Side-chain swaps in a minibinder against YukD

The target is YukD from Streptococcus.

Target sequence: MEEEYLNATIRYKDKEIDIRFSKLLSLQKVKMLICLNNLDKALSIIPSNWHLEIQGKLLRIEQHRALKEYPLGDGDVLEVIINE

Starting binder: DDLNVISAEFRSAKGRIYLVIRFKDGLIARFRIPTKTPPEEIAKGKVDPEELIENGRKLIKEARRAGVRFPEVSDKEVKEQVKKAIEEAKKSQ

Co-folded model of the target and the binder:
Amino acid sequence: MEEEYLNATIRYKDKEIDIRFSKLLSLQKVKMLICLNNLDKALSIIPSNWHLEIQGKLLRIEQHRALKEYPLGDGDVLEVIINE
Amino acid sequence: DDLNVISAEFRSAKGRIYLVIRFKDGLIARFRIPTKTPPEEIAKGKVDPEELIENGRKLIKEARRAGVRFPEVSDKEVKEQVKKAIEEAKKSQ
């Protein structure tokens, strides 16, 4: 079965990691994987209430919709936004 | 075992050296080794390998402190893998 993947940069303040994940996932599920694998701690994200947003594009991504529905490419940056 | 990681190794991409972690759930994370040497110069072999080796060791320590649980990577393995990754970067020129 063919599966499409995205290599994205996750950025929080001055910290970044590059991650590769399936485009069948939503941003909410990508967050879930980040937290399950302690990558939130590696990025020094202390608040638990945050979400991911695409940086540098005029594009609103629904948090629970599959990423393959959006025009995302390798090297795109997802920024950690602390919810208020 | 109780590790959530399949492997942790150093690899190169686009003239940069990364600690690459493959998780059992299919996620792959790459942590870039900090360096003052531009990726173009690394790809030409114009880099102090000791800077990258030391910063790679620091990356491993930092990831472990954050709770990323991966197989042990000895100081000797870091040295060997970082040097190999530099050669990998040169060949991808």

All structures and binding effects here were computed rather than measured, so any of them may be mistaken.

1. The first design combined L27E and A66E. In the binder, Leu27 on strand 3 had rested against target Ile19 and Phe21, and Ala66 on helix 2 against target Lys41 and Ala42. The pair was computed to be strongly unfavorable. No reliable bound arrangement emerged. Burying a charge in a hydrophobic patch was a plausible cause, though neither swap was tested alone.

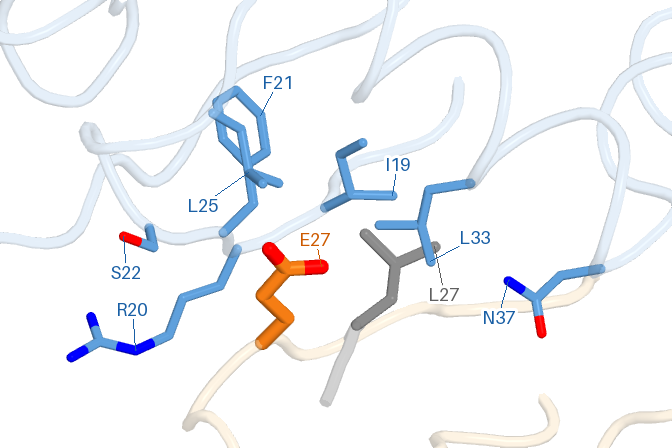
L27E near target Ile19, Phe21 and Leu33, with the old side chain gray, the new one orange and target residues blue. These views use one predicted model apiece and draw its polar contacts as dashes; the text follows the consensus of the predictions, so the two can differ.

2. R30Y changed a strand 3 arginine that hydrogen-bonded to target Asn7 and paired backbone to backbone with target Asp18. This design came out ahead in the prediction and became the parent sequence. Tyr30 gave up the Asn7 bond but kept the pairing and now lay against Asp18. A broad ring covering the neighboring strand was probably worth more than the bond from a flexible arginine.

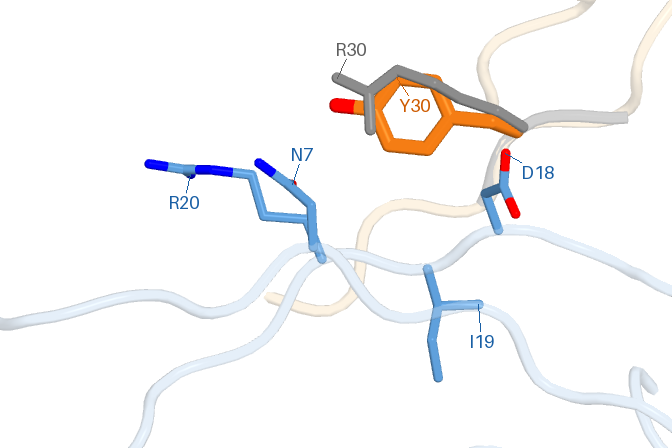
R30Y with target Asn7, Asp18 and Arg20.

3. G26A and L27V came together on strand 3, where Gly26 had grazed target Arg20 and Leu27 now touched target Ile19, Phe21 and Leu33. The modelled interaction got weaker. Ala26 only brushed target Tyr5 and Arg20, while Val27 kept just Leu33. Valine seemed too short to span the patch, but losing glycine's backbone freedom may also have mattered.

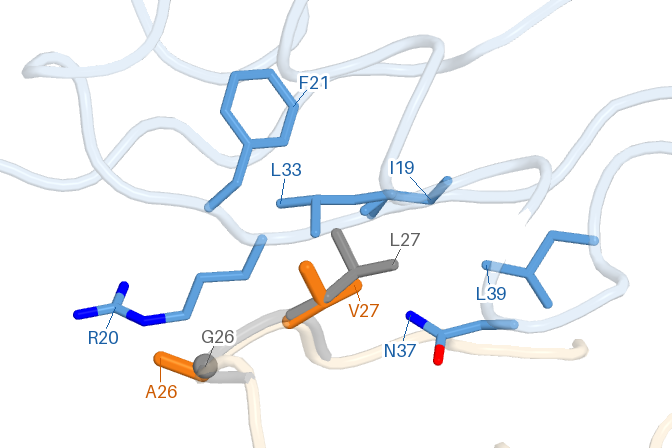
G26A and L27V with target Ile19, Arg20, Phe21 and Leu33.

4. A29I enlarged the strand 3 alanine that sat against target Leu39. It came out far behind in the prediction, and the binder had no dependable placement. Isoleucine suits a leucine partner chemically, so the likelier problem was a lack of room between the paired strands and Leu39.

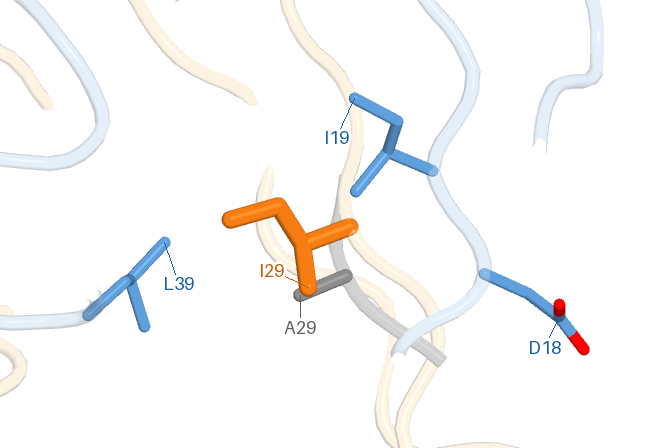
A29I with target Asp18, Ile19 and Leu39.

5. On strand 2, F23I replaced a ring that contacted target Asn37 and Leu39. The swap was computed to be very unfavorable. Ile23 reached only Asn37, and binder Asp25 lost its hydrogen bond to that residue. The ring apparently both covered Leu39 and supported the polar contact next door.

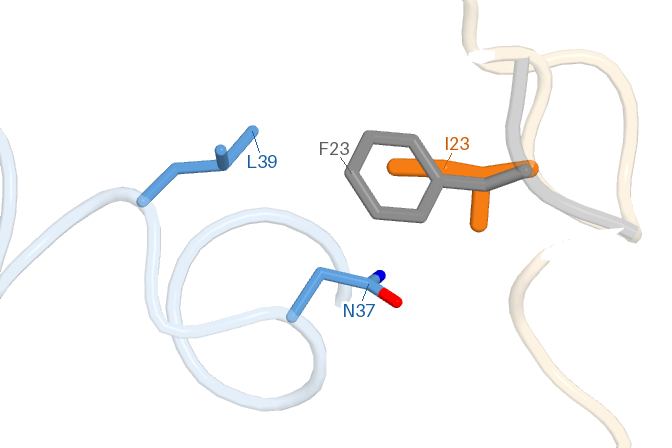
F23I with target Asn37 and Leu39.

6. Next came Y18W with L27Q. Binder Tyr18, on strand 2, had only skimmed target Asp18, whereas Leu27 lay on target Ile19, Phe21 and Leu33. The modelled interaction got much weaker, and the complex could not be placed with confidence. A polar amide on that greasy patch was a reasonable suspect, though the bulkier tryptophan could have contributed.

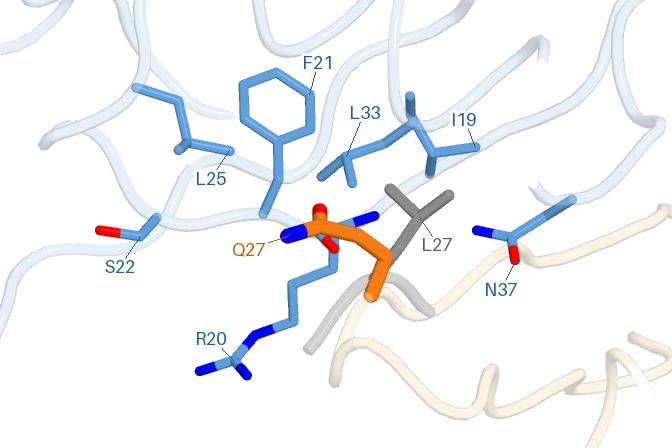
L27Q laid onto the parent's pose, near target Ile19, Phe21 and Leu33.

7. F23W put a larger ring where Phe23 met target Asn37 and Leu39. This design fell behind the parent sequence in the prediction. Trp23 kept both contacts and binder Leu27 gained one with Asn37, but binder Phe31 came away from target Ala42. The extra bulk may have shifted how the binder sat.

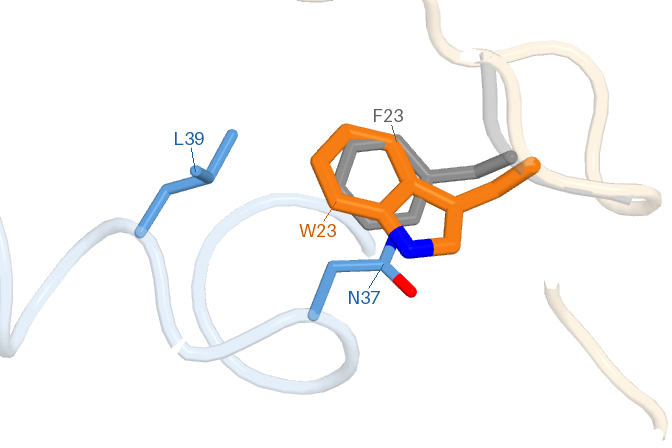
F23W with target Asn37 and Leu39.

8. D25N removed the charge from a binder loop residue that leaned on target Leu33 and hydrogen-bonded to target Asn37. It was computed to be highly unfavorable. Asn25 retained both interactions, so the contacts did not explain the result. The carboxylate may have mattered for electrostatics or for the shape of the loop.

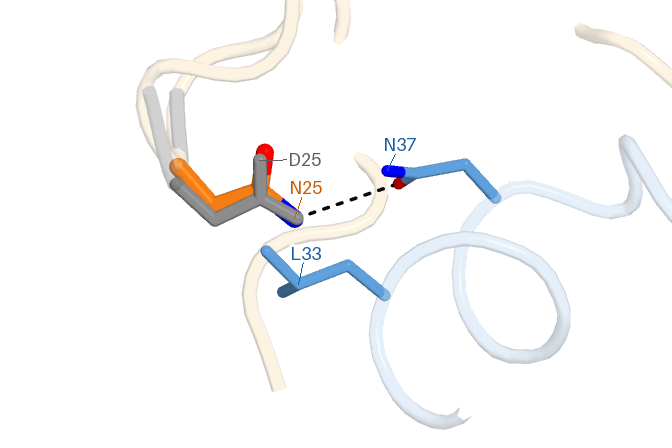
D25N with target Leu33 and Asn37.

9. L27T and A29L altered two strand 3 positions: Leu27, against target Ile19, Phe21 and Leu33, and Ala29, against target Leu39. The prediction put this design far behind, with no trustworthy binding geometry. Threonine was probably too short and polar, or leucine too large, and both may have been true.

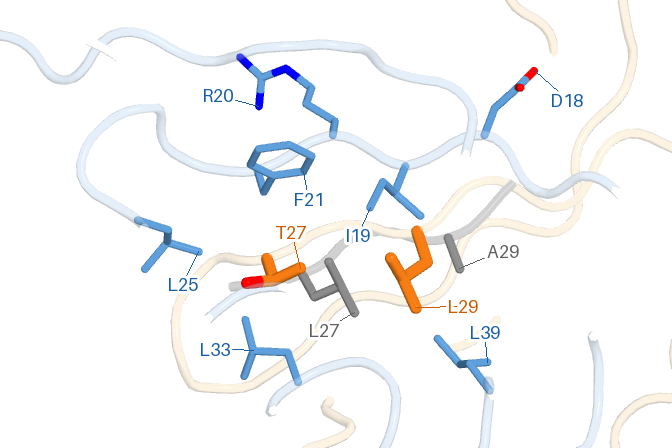
L27T and A29L with target Ile19, Phe21, Leu33 and Leu39.

10. I28F was paired with A29S. Binder Ile28 had made both backbone hydrogen bonding and packing contact with target Arg20, while Ala29 touched target Leu39. The modelled interaction weakened sharply. Those contacts all survived, leaving no visible explanation. A hydroxyl beside Leu39 or an awkward ring over Arg20 could each have been costly.

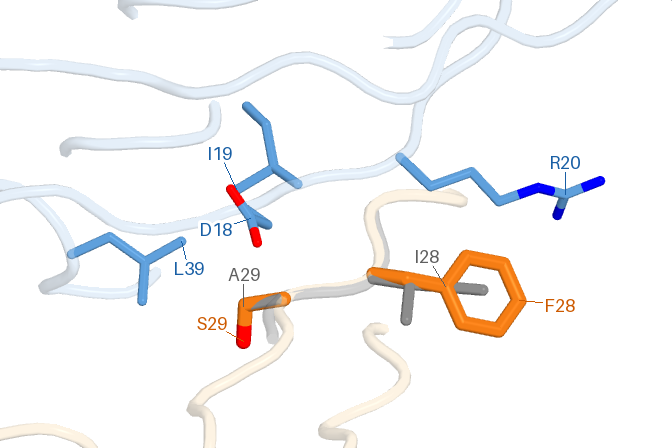
I28F and A29S with target Arg20 and Leu39.

11. This design carried I60H and V68I. Ile60, on binder helix 2, had no consistent contact with the target, and Val68, in a loop, rested on target Asn38 and Leu39. The combination was computed to be favorable, and both swaps joined Tyr30 in the parent sequence. His60 also made no lasting contact, and Ile68 only brushed target Asn37, Asn38 and Leu39. The contacts did not account for the gain, which could not be assigned to either swap.

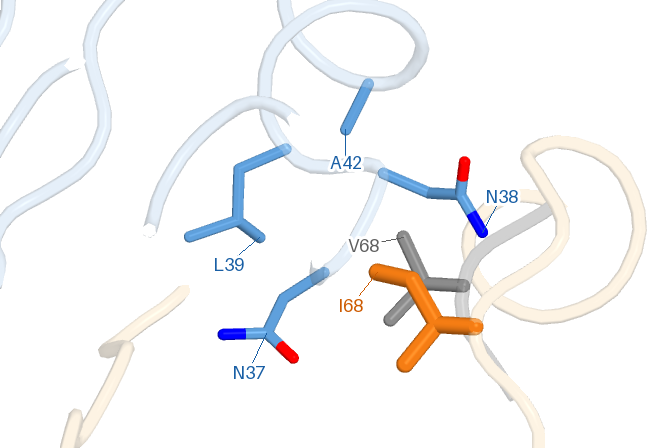
V68I with target Asn37, Asn38, Leu39 and Ala42.

12. Y30T replaced the binder tyrosine that lay over target Asp18 and paired with its backbone. The modelled interaction became much weaker. Thr30 preserved the backbone pairing but lost the packing. Threonine is normally comfortable in a strand, so this suggested that the ring's coverage was what counted, consistent with design 2.

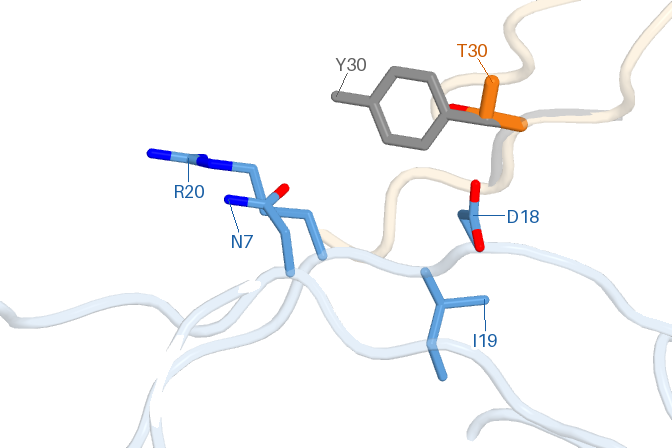
Y30T with target Asn7, Asp18 and Arg20.

13. A29R placed a long, charged side chain where binder Ala29 met target Leu39. It was computed to be strongly unfavorable, and no convincing complex was found. Arginine probably added the cost of burying a charge to the crowding suspected with isoleucine.

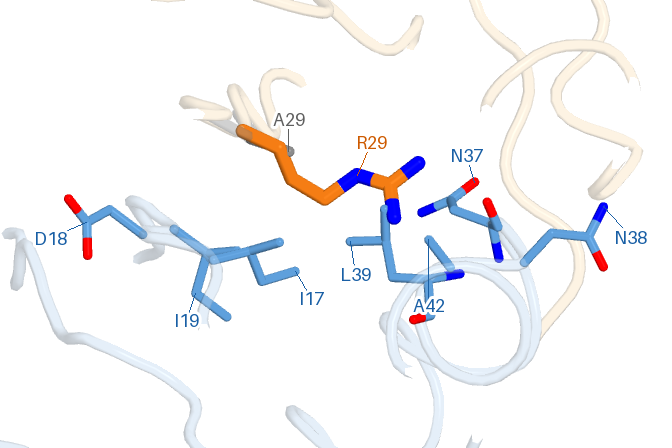
A29R laid onto the parent's pose, near target Ile17, Ile19, Leu39 and Ala42.

14. A29N tried a shorter, neutral side chain at the same contact with target Leu39. This came out far behind in the prediction. Asn29 touched target Ile19 and Leu39 and hydrogen-bonded to the backbone of target Asp18. Those additions apparently did not repay the cost of fitting a polar amide into a tight, nonpolar space.

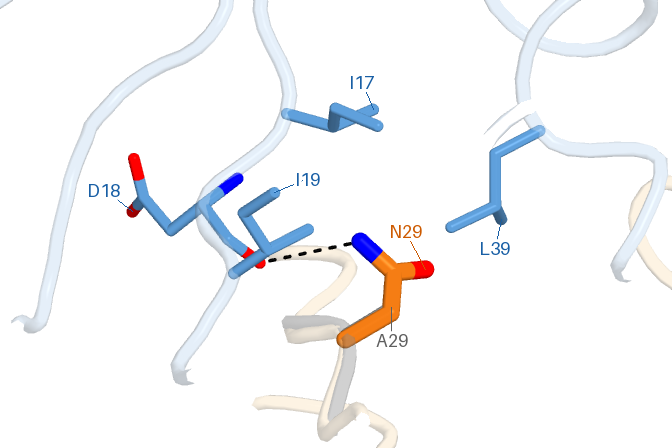
A29N with target Asp18, Ile19 and Leu39.

15. D25E and A66L lengthened two binder side chains. Asp25 had touched target Leu33 and hydrogen-bonded to target Asn37, and Ala66 had sat against target Lys41 and Ala42. Together they made the modelled interaction far weaker. Glu25 contacted target Leu33 and Leu36 but lost the hydrogen bond, while Leu66 kept alanine's partners. The lost bond or crowding at 66 could have been responsible.

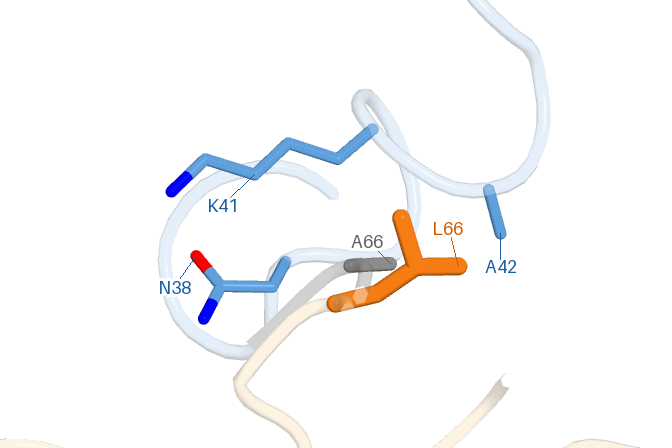
A66L with target Asn38, Lys41 and Ala42.

16. A29M and Y30K changed neighbors on strand 3, the alanine against target Leu39 and the tyrosine paired with and covering target Asp18. The pair was computed to be very unfavorable and gave no credible docked structure. Lysine could in principle attract Asp18, but this design both removed the ring and enlarged position 29, and either might have been enough to explain the result.

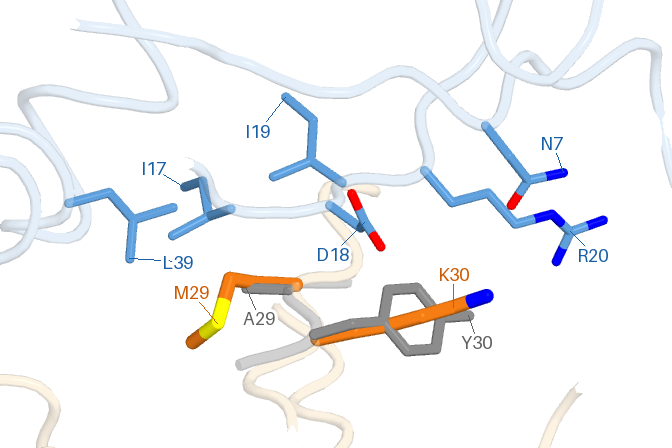
A29M and Y30K with target Asp18, Ile19 and Leu39.

17. F23W was tried again, now in the parent sequence carrying His60 and Ile68, where Phe23 still touched target Asn37 and Leu39. It came out far behind in the prediction. Trp23 kept both contacts and added a hydrogen bond to Asn37, which binder Leu27 also reached. However, binder Asn4 lost its own bond to Asn37, and Leu27 left target Phe21. As in design 7, the larger ring seemed to disturb contacts elsewhere.

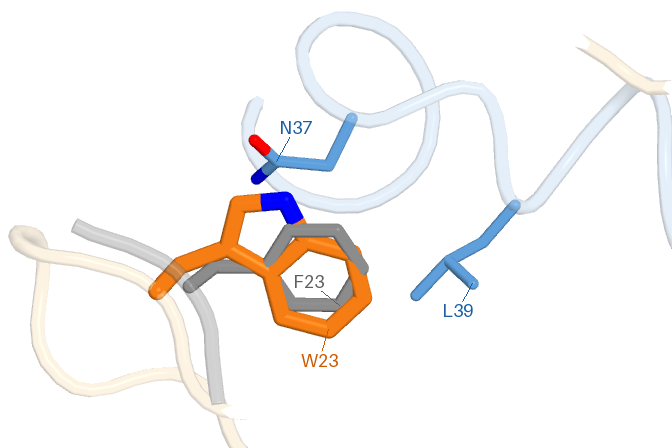
F23W with target Asn37 and Leu39.

The best overall was design 11, carrying R30Y, I60H and V68I. It came out far ahead of the starting binder in the prediction, with a confidently modelled interface.

Final binder: DDLNVISAEFRSAKGRIYLVIRFKDGLIAYFRIPTKTPPEEIAKGKVDPEELIENGRKLHKEARRAGIRFPEVSDKEVKEQVKKAIEEAKKSQ

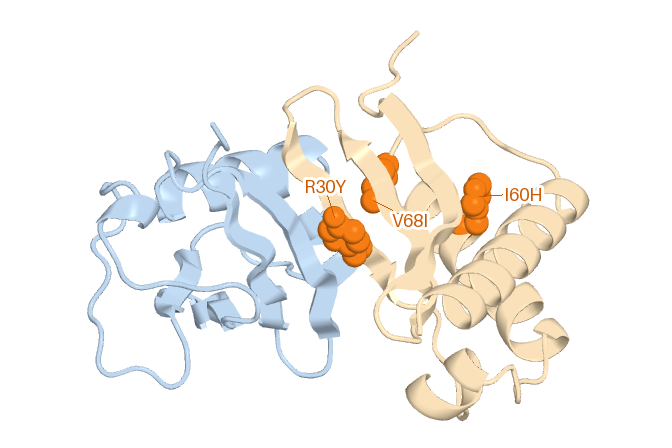
The final complex, with the target pale blue, the binder pale orange and the side chains that differ from the start as orange spheres.

For this target, the predictions favored a binder strand that paired through positions 28 and 30 with the backbone of target Arg20 and Asp18. Position 30 did best with tyrosine's ring over Asp18. Position 29 did best with alanine against target Leu39, and every larger or more polar replacement was in a design that fell far behind. Leucine at 27 spanned target Ile19, Phe21 and Leu33, and designs with shorter or polar residues there scored less well, although each included a second swap. Binder Phe31, never varied, covered target Ile17, Leu39 and Ala42.

Around target Asn37, the predictions preferred phenylalanine at 23 to isoleucine or tryptophan, and aspartate at 25 even to asparagine, with binder Asn4 supplying another hydrogen bond. Binder Ala66 sat against target Lys41 and Ala42, and the Gly67 backbone bonded to target Asn38. His60 and Ile68 were supported only as a pair. The modelling argued against adding bulk at 23 or 29, putting polar groups on the hydrophobic patch, and accepting a new hydrogen bond at the expense of a close fit.